A phenylalanine sits exposed on a strand of this target, with a second one three residues further along, just where the strand gives way to a loop. Exposed aromatic rings like these offer a binder greasy surface to cover. The target is KdsC, 3-deoxy-D-manno-octulosonate 8-phosphate phosphatase, from Desulfovibrionaceae, an enzyme that helps bacteria make the sugar Kdo for their lipopolysaccharide.

Target sequence: MHAEQVAKDIKVIVLDCDGVLTDGGLYYDSEGNVSKRFNVQDGLGIKVVQKAGIPVAVITGLDSEAVKSRIASLGIDDYFAGFLDKMECLEIIRSKYGVSFEHMAYVGDDWVDLGPMRAVGLPVAVANAQPETKDIALLVTQARGGEGAVREVIRFILKAQGKLEQAMSRWNV

The two rings are F80 and F83. On one side lie K68, I71 and A72, on a helix; on the other, a second helix presents E88, I92, S95 and K96. Acidic D77 and D78 sit in a nearby loop. The site is therefore a greasy strip edged with charge.

The binder is a 71-residue helical miniprotein.

Starting design: MRFNAEGFTEEELREKIRRIYRRMKEEGIIPFSSSIIRALKKEFPDLSKLSLYALYQLAEEVKKEEEAKNV

In silico complex, binder last:
Amino acid sequence: MHAEQVAKDIKVIVLDCDGVLTDGGLYYDSEGNVSKRFNVQDGLGIKVVQKAGIPVAVITGLDSEAVKSRIASLGIDDYFAGFLDKMECLEIIRSKYGVSFEHMAYVGDDWVDLGPMRAVGLPVAVANAQPETKDIALLVTQARGGEGAVREVIRFILKAQGKLEQAMSRWNV
Amino acid sequence: MRFNAEGFTEEELREKIRRIYRRMKEEGIIPFSSSIIRALKKEFPDLSKLSLYALYQLAEEVKKEEEAKNV
């Protein structure tokens, strides 16, 4: 299956957080607080793709207030953290939107993402992903997580659907 | 009713969800629907028999109702 062909029919995008929306870095302070760095171009991409009618969901292993805050700021309602099985979360998202897995994209970086990636029609690995994760992906990004990888996936999907130019038109692009 | 056959009325579940939502808001915790159902299942383990998707839908409905009251 060619990634471009699959991307034409994607109706939902699901993202891991650490290593995808971030570079995977965790910044601990002496009180145990954890900070993370997010990419602003990913953020605008997410808002653009949602306006184009493709919802975005996030499934992460670790829950943190920084992630919740970022996800809420992007208008994402489907945020799942701290669940034992990412496939359980993926099933909820599939059912909510009434789509088949073939019409879902999943962007991952690590072994915990293999289950969801094997299930979806468009498994995507970021440039910094583990070799096993890249091996099952239909698309591997050139950008690393936290460095525009999510924006790159969004552009790929919108372009495949013939929606990229219209999506950018409000900035006279 | 989505839940009557499981030993809970939908209204009982809505009230439990509402309390959790309000507690999260008071504590400064962002009440994503998934976070609400995690808390719900932790506080009421017998709910683990219920459809996770049905609970998610119910949490979304209650959250939307509560957020409309804050306008």

Its loop residues I30 and F32 cover the K68 helix, helix 2 lies along F80 and F83, and helix 4 faces I92 and K96. No measured binding data enter this document: the structures and every effect described are computer predictions.

Can helix 4 manage without a hydroxyl and with a shorter acid? The first mutant combines Y56F, E60D and, in the loop, I30L. In the parent, Y56 hydrogen-bonds to target D78 and covers F80 and I92; E60 forms a salt bridge with K96, although it sits near the like-charged D78; I30 rests on K68, S69 and A72. The mutant ranks worse, so the parent stays. L30 and D60 keep their main partners, but F56 has lost the bond to D78. That loss probably contributes, since phenylalanine has no polar group to replace it.

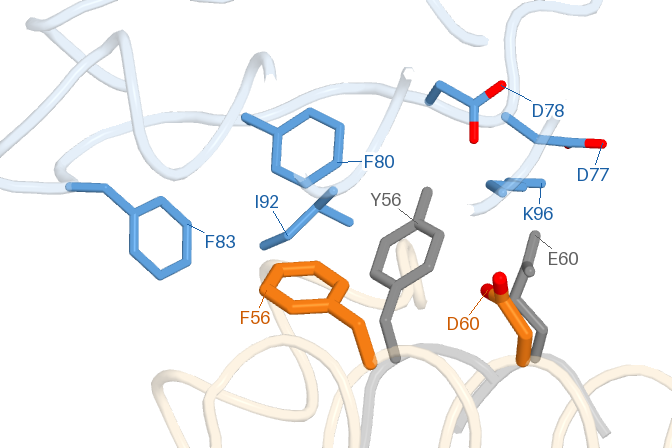
Y56F and E60D near target residues D78, F80, I92 and K96, with the old side chains in gray, the new ones in orange and the target's residues in blue. Only one of the repeated predictions is pictured each time, with dashes for its possible hydrogen bonds; the text follows the consensus of the predictions, so the two can differ.

What if the polar and greasy positions of the loop and helix 2 trade character? This mutant carries F32N, S34I, S35M and Y56M. F32 covers K68, I71, A72 and Y79; S34 hydrogen-bonds to the backbone of Y79 and touches F80 and F83; S35 only grazes K68; Y56 is the D78 partner. The mutant scores far below the parent, which is kept. The model finds no dependable placement for it, so its new contacts can't be read. Asparagine is a poor substitute for a large aromatic ring on a greasy patch, which may be part of the problem.

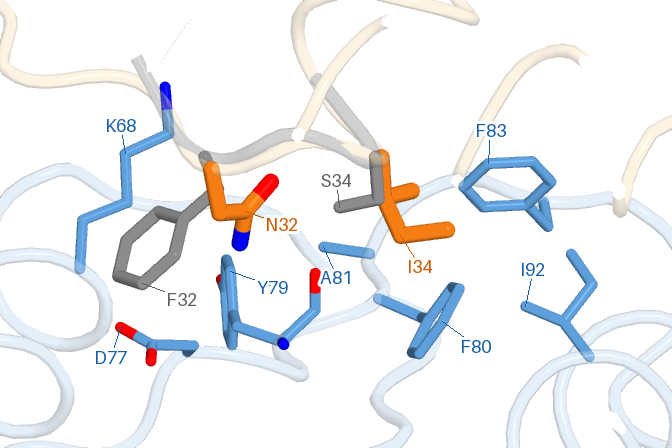
S34I and F32N, laid onto the parent's pose, near target residues K68, Y79, F80 and F83.

Would gentler swaps at the greasy positions leave room for an acid on helix 2? Here the mutations are F32L, S34D, S35V and L52I. L52, on helix 4, lies against E88 and I92; the other three have the roles just described. The modelled interface deteriorates badly, and the parent remains. Again the binder has no trustworthy position. Leucine lacks the flat ring of F32, a possible weakness, but four changes together can't be separated.

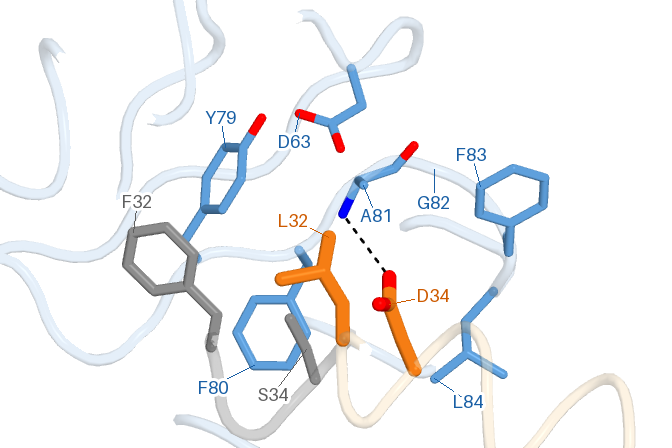
S34D and F32L near target residues Y79, F80, A81 and F83.

What does the acid at position 34 do by itself? The next mutant has only S34D, replacing the serine that bonds to the Y79 backbone and touches F80 and F83. It comes out behind in the prediction, so the parent holds. D34 still reaches both rings and now hydrogen-bonds to the backbone of A81, but binder R38 loses F83 and ends up near the like-charged K68, while Y53 and E60 loosen from K96. A likely reason is that a negative charge is a poor neighbor for two greasy rings.

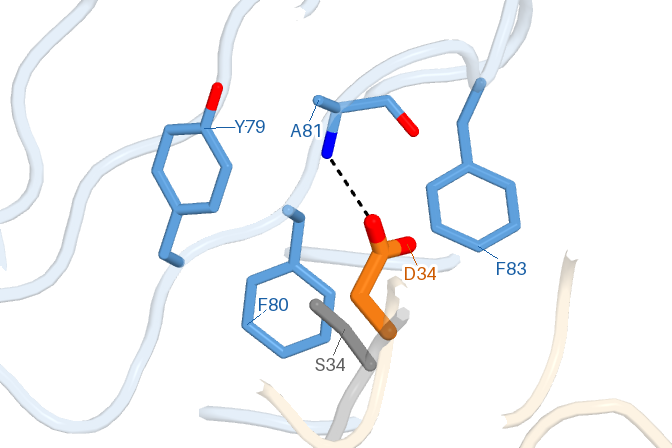
S34D near target residues Y79, F80, A81 and F83.

Can more aromatic surface on helix 4 pay for less on helix 2? This mutant pairs L52F and Y53F with S35G and I37T. I37 touches F83, and Y53 lies along S95 and K96. The outcome is level with the parent, which is retained. F52 now reaches F83, L84 and I92, and F53 adds I92, while T37 and G35 touch nothing reliably. S33 gains hydrogen bonds to D77, yet R38 loses its bond to the A81 backbone. Perhaps the added greasy contact offsets what helix 2 gives up.

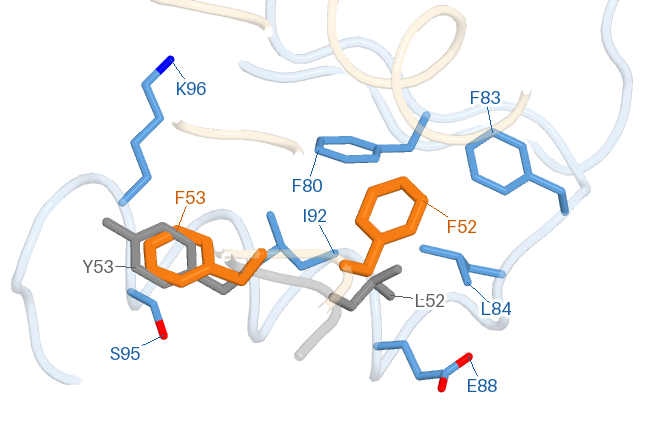
L52F and Y53F near target residues F83, L84, I92, S95 and K96.

How much can the charge pattern of helix 4 be redrawn? The mutations are L52D and E60W, with I30V and F32M in the loop. L52 sits against E88 and I92, E60 holds K96, and the two loop residues cover the K68 helix. The mutant ranks far worse, and the parent is unchanged. No reliable arrangement emerges to show new contacts. On charge alone, D52 would put an acid near acidic E88, while W60 can't form a salt bridge with K96; either could hurt.

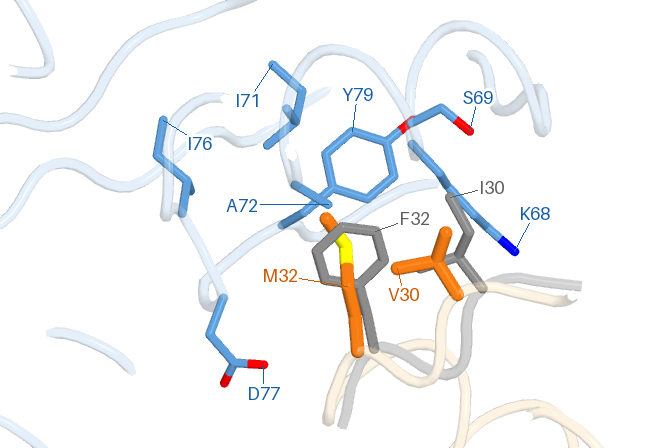
F32M and I30V near target residues K68, I71, A72 and Y79.

Could a lysine answer D78 in place of the tyrosine? Y56K is joined by I37E on helix 2 and I29Y in the loop. Y56 bonds to D78 and covers F80 and I92, I37 touches F83, and I29 brushes E65 and K68. The combination is predicted to be severely damaging, and the parent stays in place. The prediction can't settle how this mutant would dock. Lysine has the right charge for D78 but lacks an aromatic ring to cover F80, and E37 sets a charge where F83 wants grease.

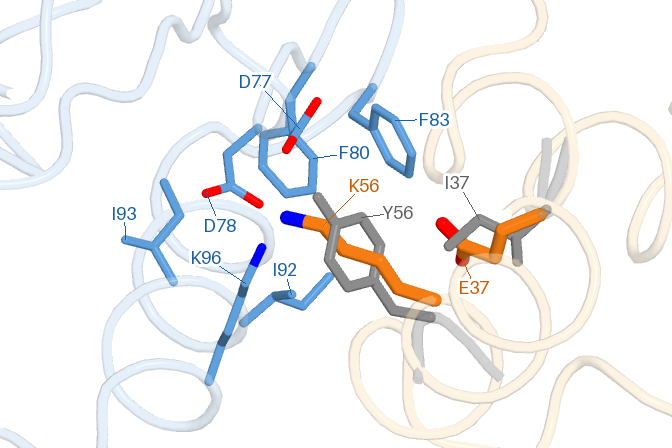
Y56K and I37E, laid onto the parent's pose, near target residues D78, F80, F83 and I92.

Is there room for the largest side chain at position 52? L52W is the only mutation, and the leucine it replaces touches E88 and I92. The swap is predicted to be tolerated, neither gaining nor losing, so the parent continues. W52 keeps E88, gives up I92 and reaches F83 and L84. One greasy contact seems to have been exchanged for others.

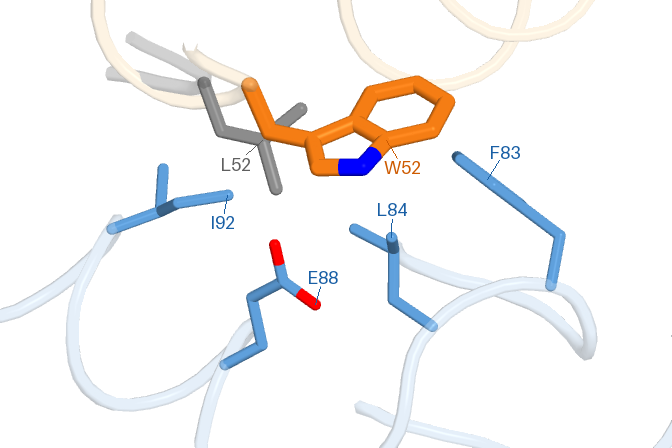
L52W near target residues F83, L84, E88 and I92.

What happens when the neighboring tyrosine is cut down to a small greasy residue? The single mutation is Y53V, on helix 4, where Y53 lies along S95 and K96. The mutant ranks better and becomes the new parent. V53 touches I92 instead, and E60 no longer lies along K96, though their salt bridge remains. There is less contact, not more, so the list of contacts doesn't fully explain the gain; a compact, nonpolar side chain may simply suit I92.

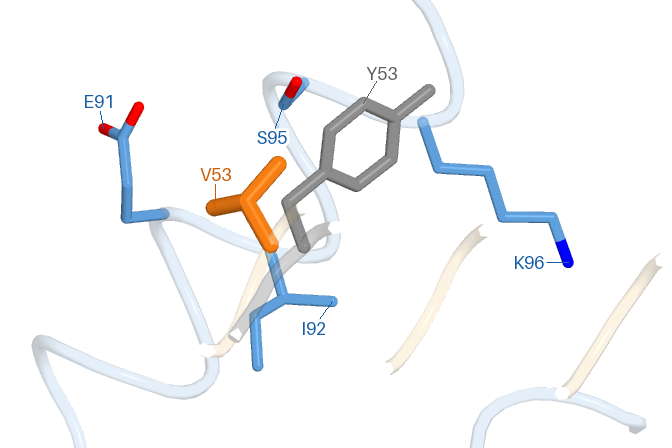
Y53V near target residues E91, I92, S95 and K96.

Can tyrosines replace both L52 and E60 if the loop becomes aliphatic? From the new parent, the mutations are F32I, L52Y and E60Y. F32 now also touches D77, besides K68, I71, A72 and Y79; L52 rests on E88; E60 bridges to K96. The result falls far below the parent, which is kept. The new side chains can't be placed with any certainty. Y60 removes the negative charge that pairs with K96, a plausible part of the loss.

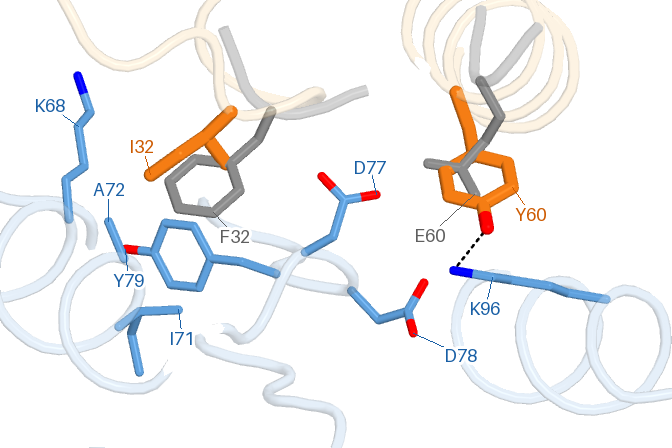
F32I and E60Y near target residues K68, I71, A72, D78 and K96.

Does helix 2 need its arginine? R38M comes with L52H and another Y56K. R38 hydrogen-bonds to the backbone of A81 and covers G82 and F83; L52 and Y56 keep the roles already given. The modelled interface deteriorates greatly, leaving the parent as it was. With no credible pose, the mutant's contacts stay unknown. Methionine can't make the polar bond to A81, but the blame could equally lie at the other two positions.

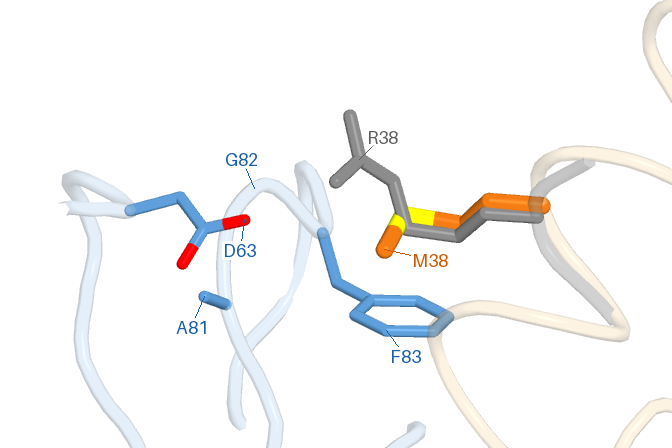
R38M, laid onto the parent's pose, near target residues A81, G82 and F83.

Would a hydroxyl on the loop's aromatic ring help? F32Y is tested with V53I and E60A. F32 covers the K68 helix, D77 and Y79, V53 touches I92, and E60 pairs with K96. The mutant scores far below the parent, which survives. Y32 does gain hydrogen bonds to the backbone of K68 and A72, but loses I71; I53 still meets I92, and A60 touches nothing reliably. The lost salt bridge with K96 is a reasonable suspect, though not an isolated one.

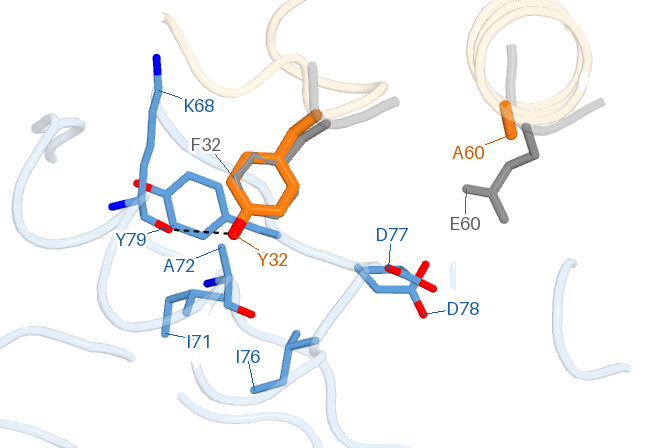
F32Y and E60A near target residues K68, I71, A72, D78 and Y79.

Can a positive charge at the rim find a partner? S48R changes a helix 3 serine that has no lasting contact with the target. The mutant performs on a par with the parent, so nothing is carried forward. R48 makes no lasting contact either, which fits the flat result.

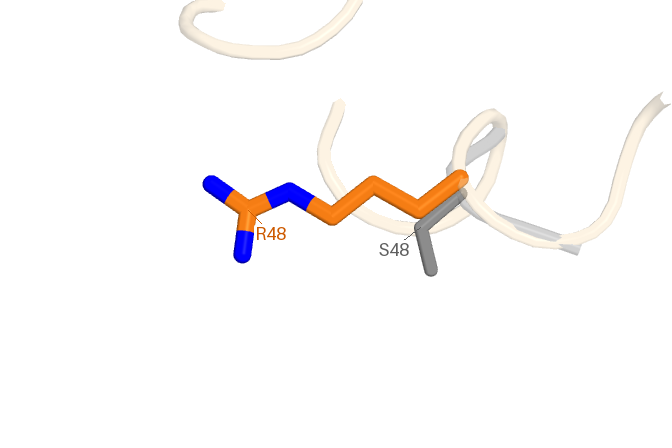
S48R on the binder, with no target residue close enough to be drawn.

What if lysine is used at both 38 and 52? This mutant has R38K, L52K and, far from the target, R2D. R38 bonds to the A81 backbone and covers G82 and F83; L52 rests on E88. The mutant comes out far behind in the prediction, and the parent is retained. K38 merely skims A81 and G82, while K52 gains a salt bridge with E88 and touches F83. That new bridge clearly doesn't rescue the design; a charged side chain in a greasy stretch may cost more than it earns.

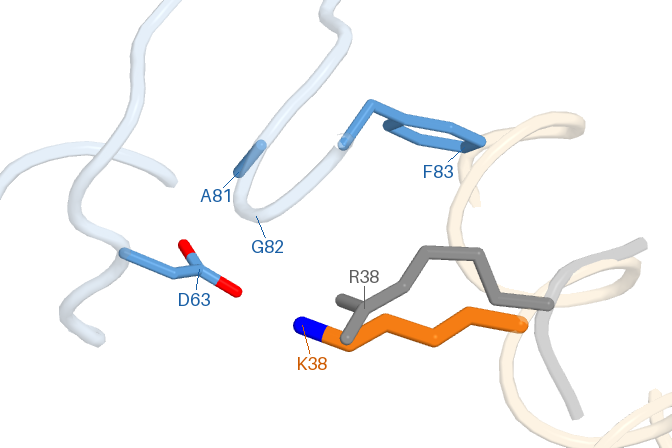
R38K near target residues A81, G82 and F83.

Is the lysine at 38 a problem by itself? R38K now stands alone, against the same A81, G82 and F83 contacts. It is predicted to be neutral, and the parent stays. K38 keeps the bond to the A81 backbone but not the contact with G82 and F83. Both side chains are long and positively charged, which probably explains the tolerance. The heavy loss in the previous mutant therefore needs L52K, R2D or the combination.

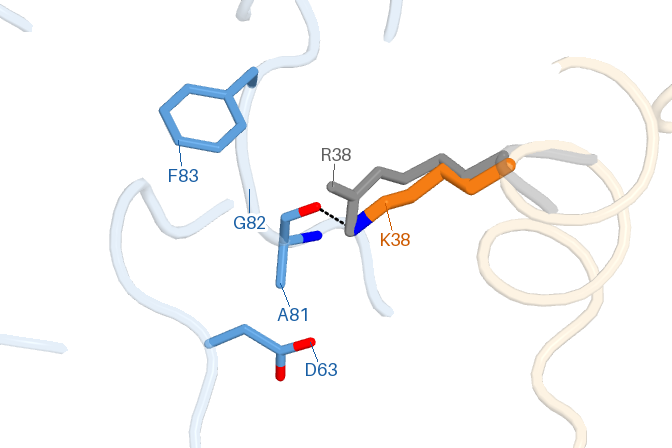
R38K near target residues A81, G82 and F83.

Does that lysine behave differently with new neighbors? R38K is combined with K41I, further along helix 2, and S48R. Neither K41 nor S48 has a lasting target contact in the parent. The mutant ranks better and takes over as parent. K38 and I41 both touch F83, R48 forms a salt bridge with E88, L52 reaches L84, and E60 again lies along K96. I41 probably helps by adding greasy cover to F83, but the three mutations share the credit.

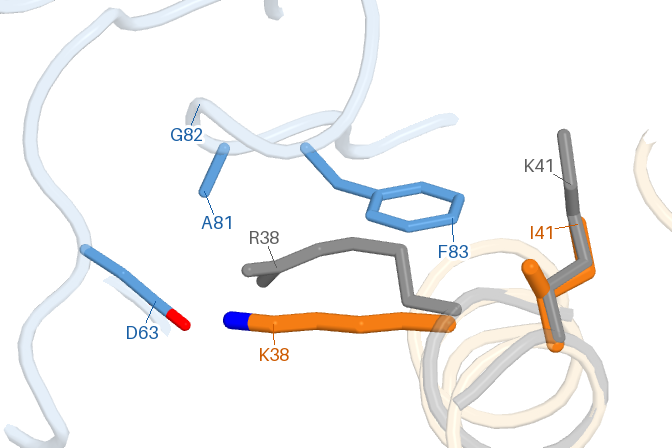
R38K and K41I near target residues A81, G82 and F83.

Can helix 2 do without the serine's hydrogen bond? The mutations are S34A and S33P, plus I17M and E26A on helix 1. S34 bonds to the Y79 backbone and touches F80; the other three make no lasting target contact. The modelled interface improves, and this mutant is carried forward. A34 keeps F80 but drops the hydrogen bond, P33 only brushes D77, and M17 and A26 stay clear of the target. These contacts don't explain the gain. A small nonpolar side chain does suit F80, but no single mutation can be credited.

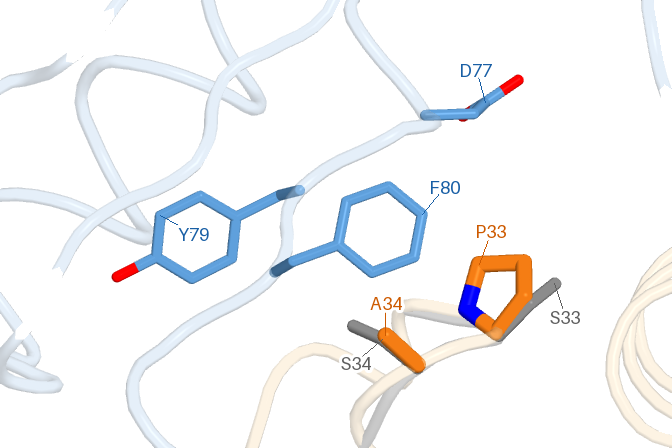
S34A and S33P near target residues D77, Y79 and F80.

That mutant is the best design overall, and it ranks far better than the starting one. It carries Y53V, R38K, K41I, S48R, I17M, E26A, S33P and S34A.

Final design: MRFNAEGFTEEELREKMRRIYRRMKAEGIIPFPASIIKALIKEFPDLRKLSLVALYQLAEEVKKEEEAKNV

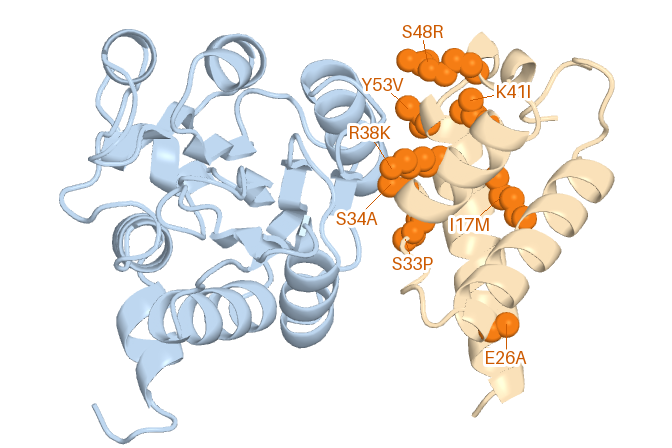
The whole final complex, with the target in pale blue, the binder in pale orange and the side chains that differ from the start as orange spheres.

What does this target want from a binder? The predictions favor a greasy center with charges matched at its edges. In the loop, they favor F32 over K68, I71, A72 and Y79: asparagine, leucine, methionine, isoleucine and tyrosine all appear in mutants that rank far worse, though always with other mutations. I30 supports it with greasy contact.

Along helix 2, position 34 favors something small and uncharged beside F80; aspartate alone is predicted to be damaging. Position 38 accepts arginine or lysine, and a greasy residue at 41 can add cover to F83.

On helix 4, position 52 favors a large nonpolar side chain: leucine serves, tryptophan alone is tolerated, and the mutants with a charged residue there fare badly. Valine at 53 is the clearest single gain. Y56 is best kept, because it combines a ring over F80 and I92 with a hydrogen bond to D78, and no mutant lacking it keeps up with its parent. An acid at 60 pairs with K96, and the mutants that remove that charge all fall far behind, again in company.

At the rim, the final model pairs R48 with E88 and K63 with D77. Such charges look useful at the edge, but R48 alone brings no gain. The things to avoid are charges set against F80 and F83, and the loss of the partners for D78 and K96.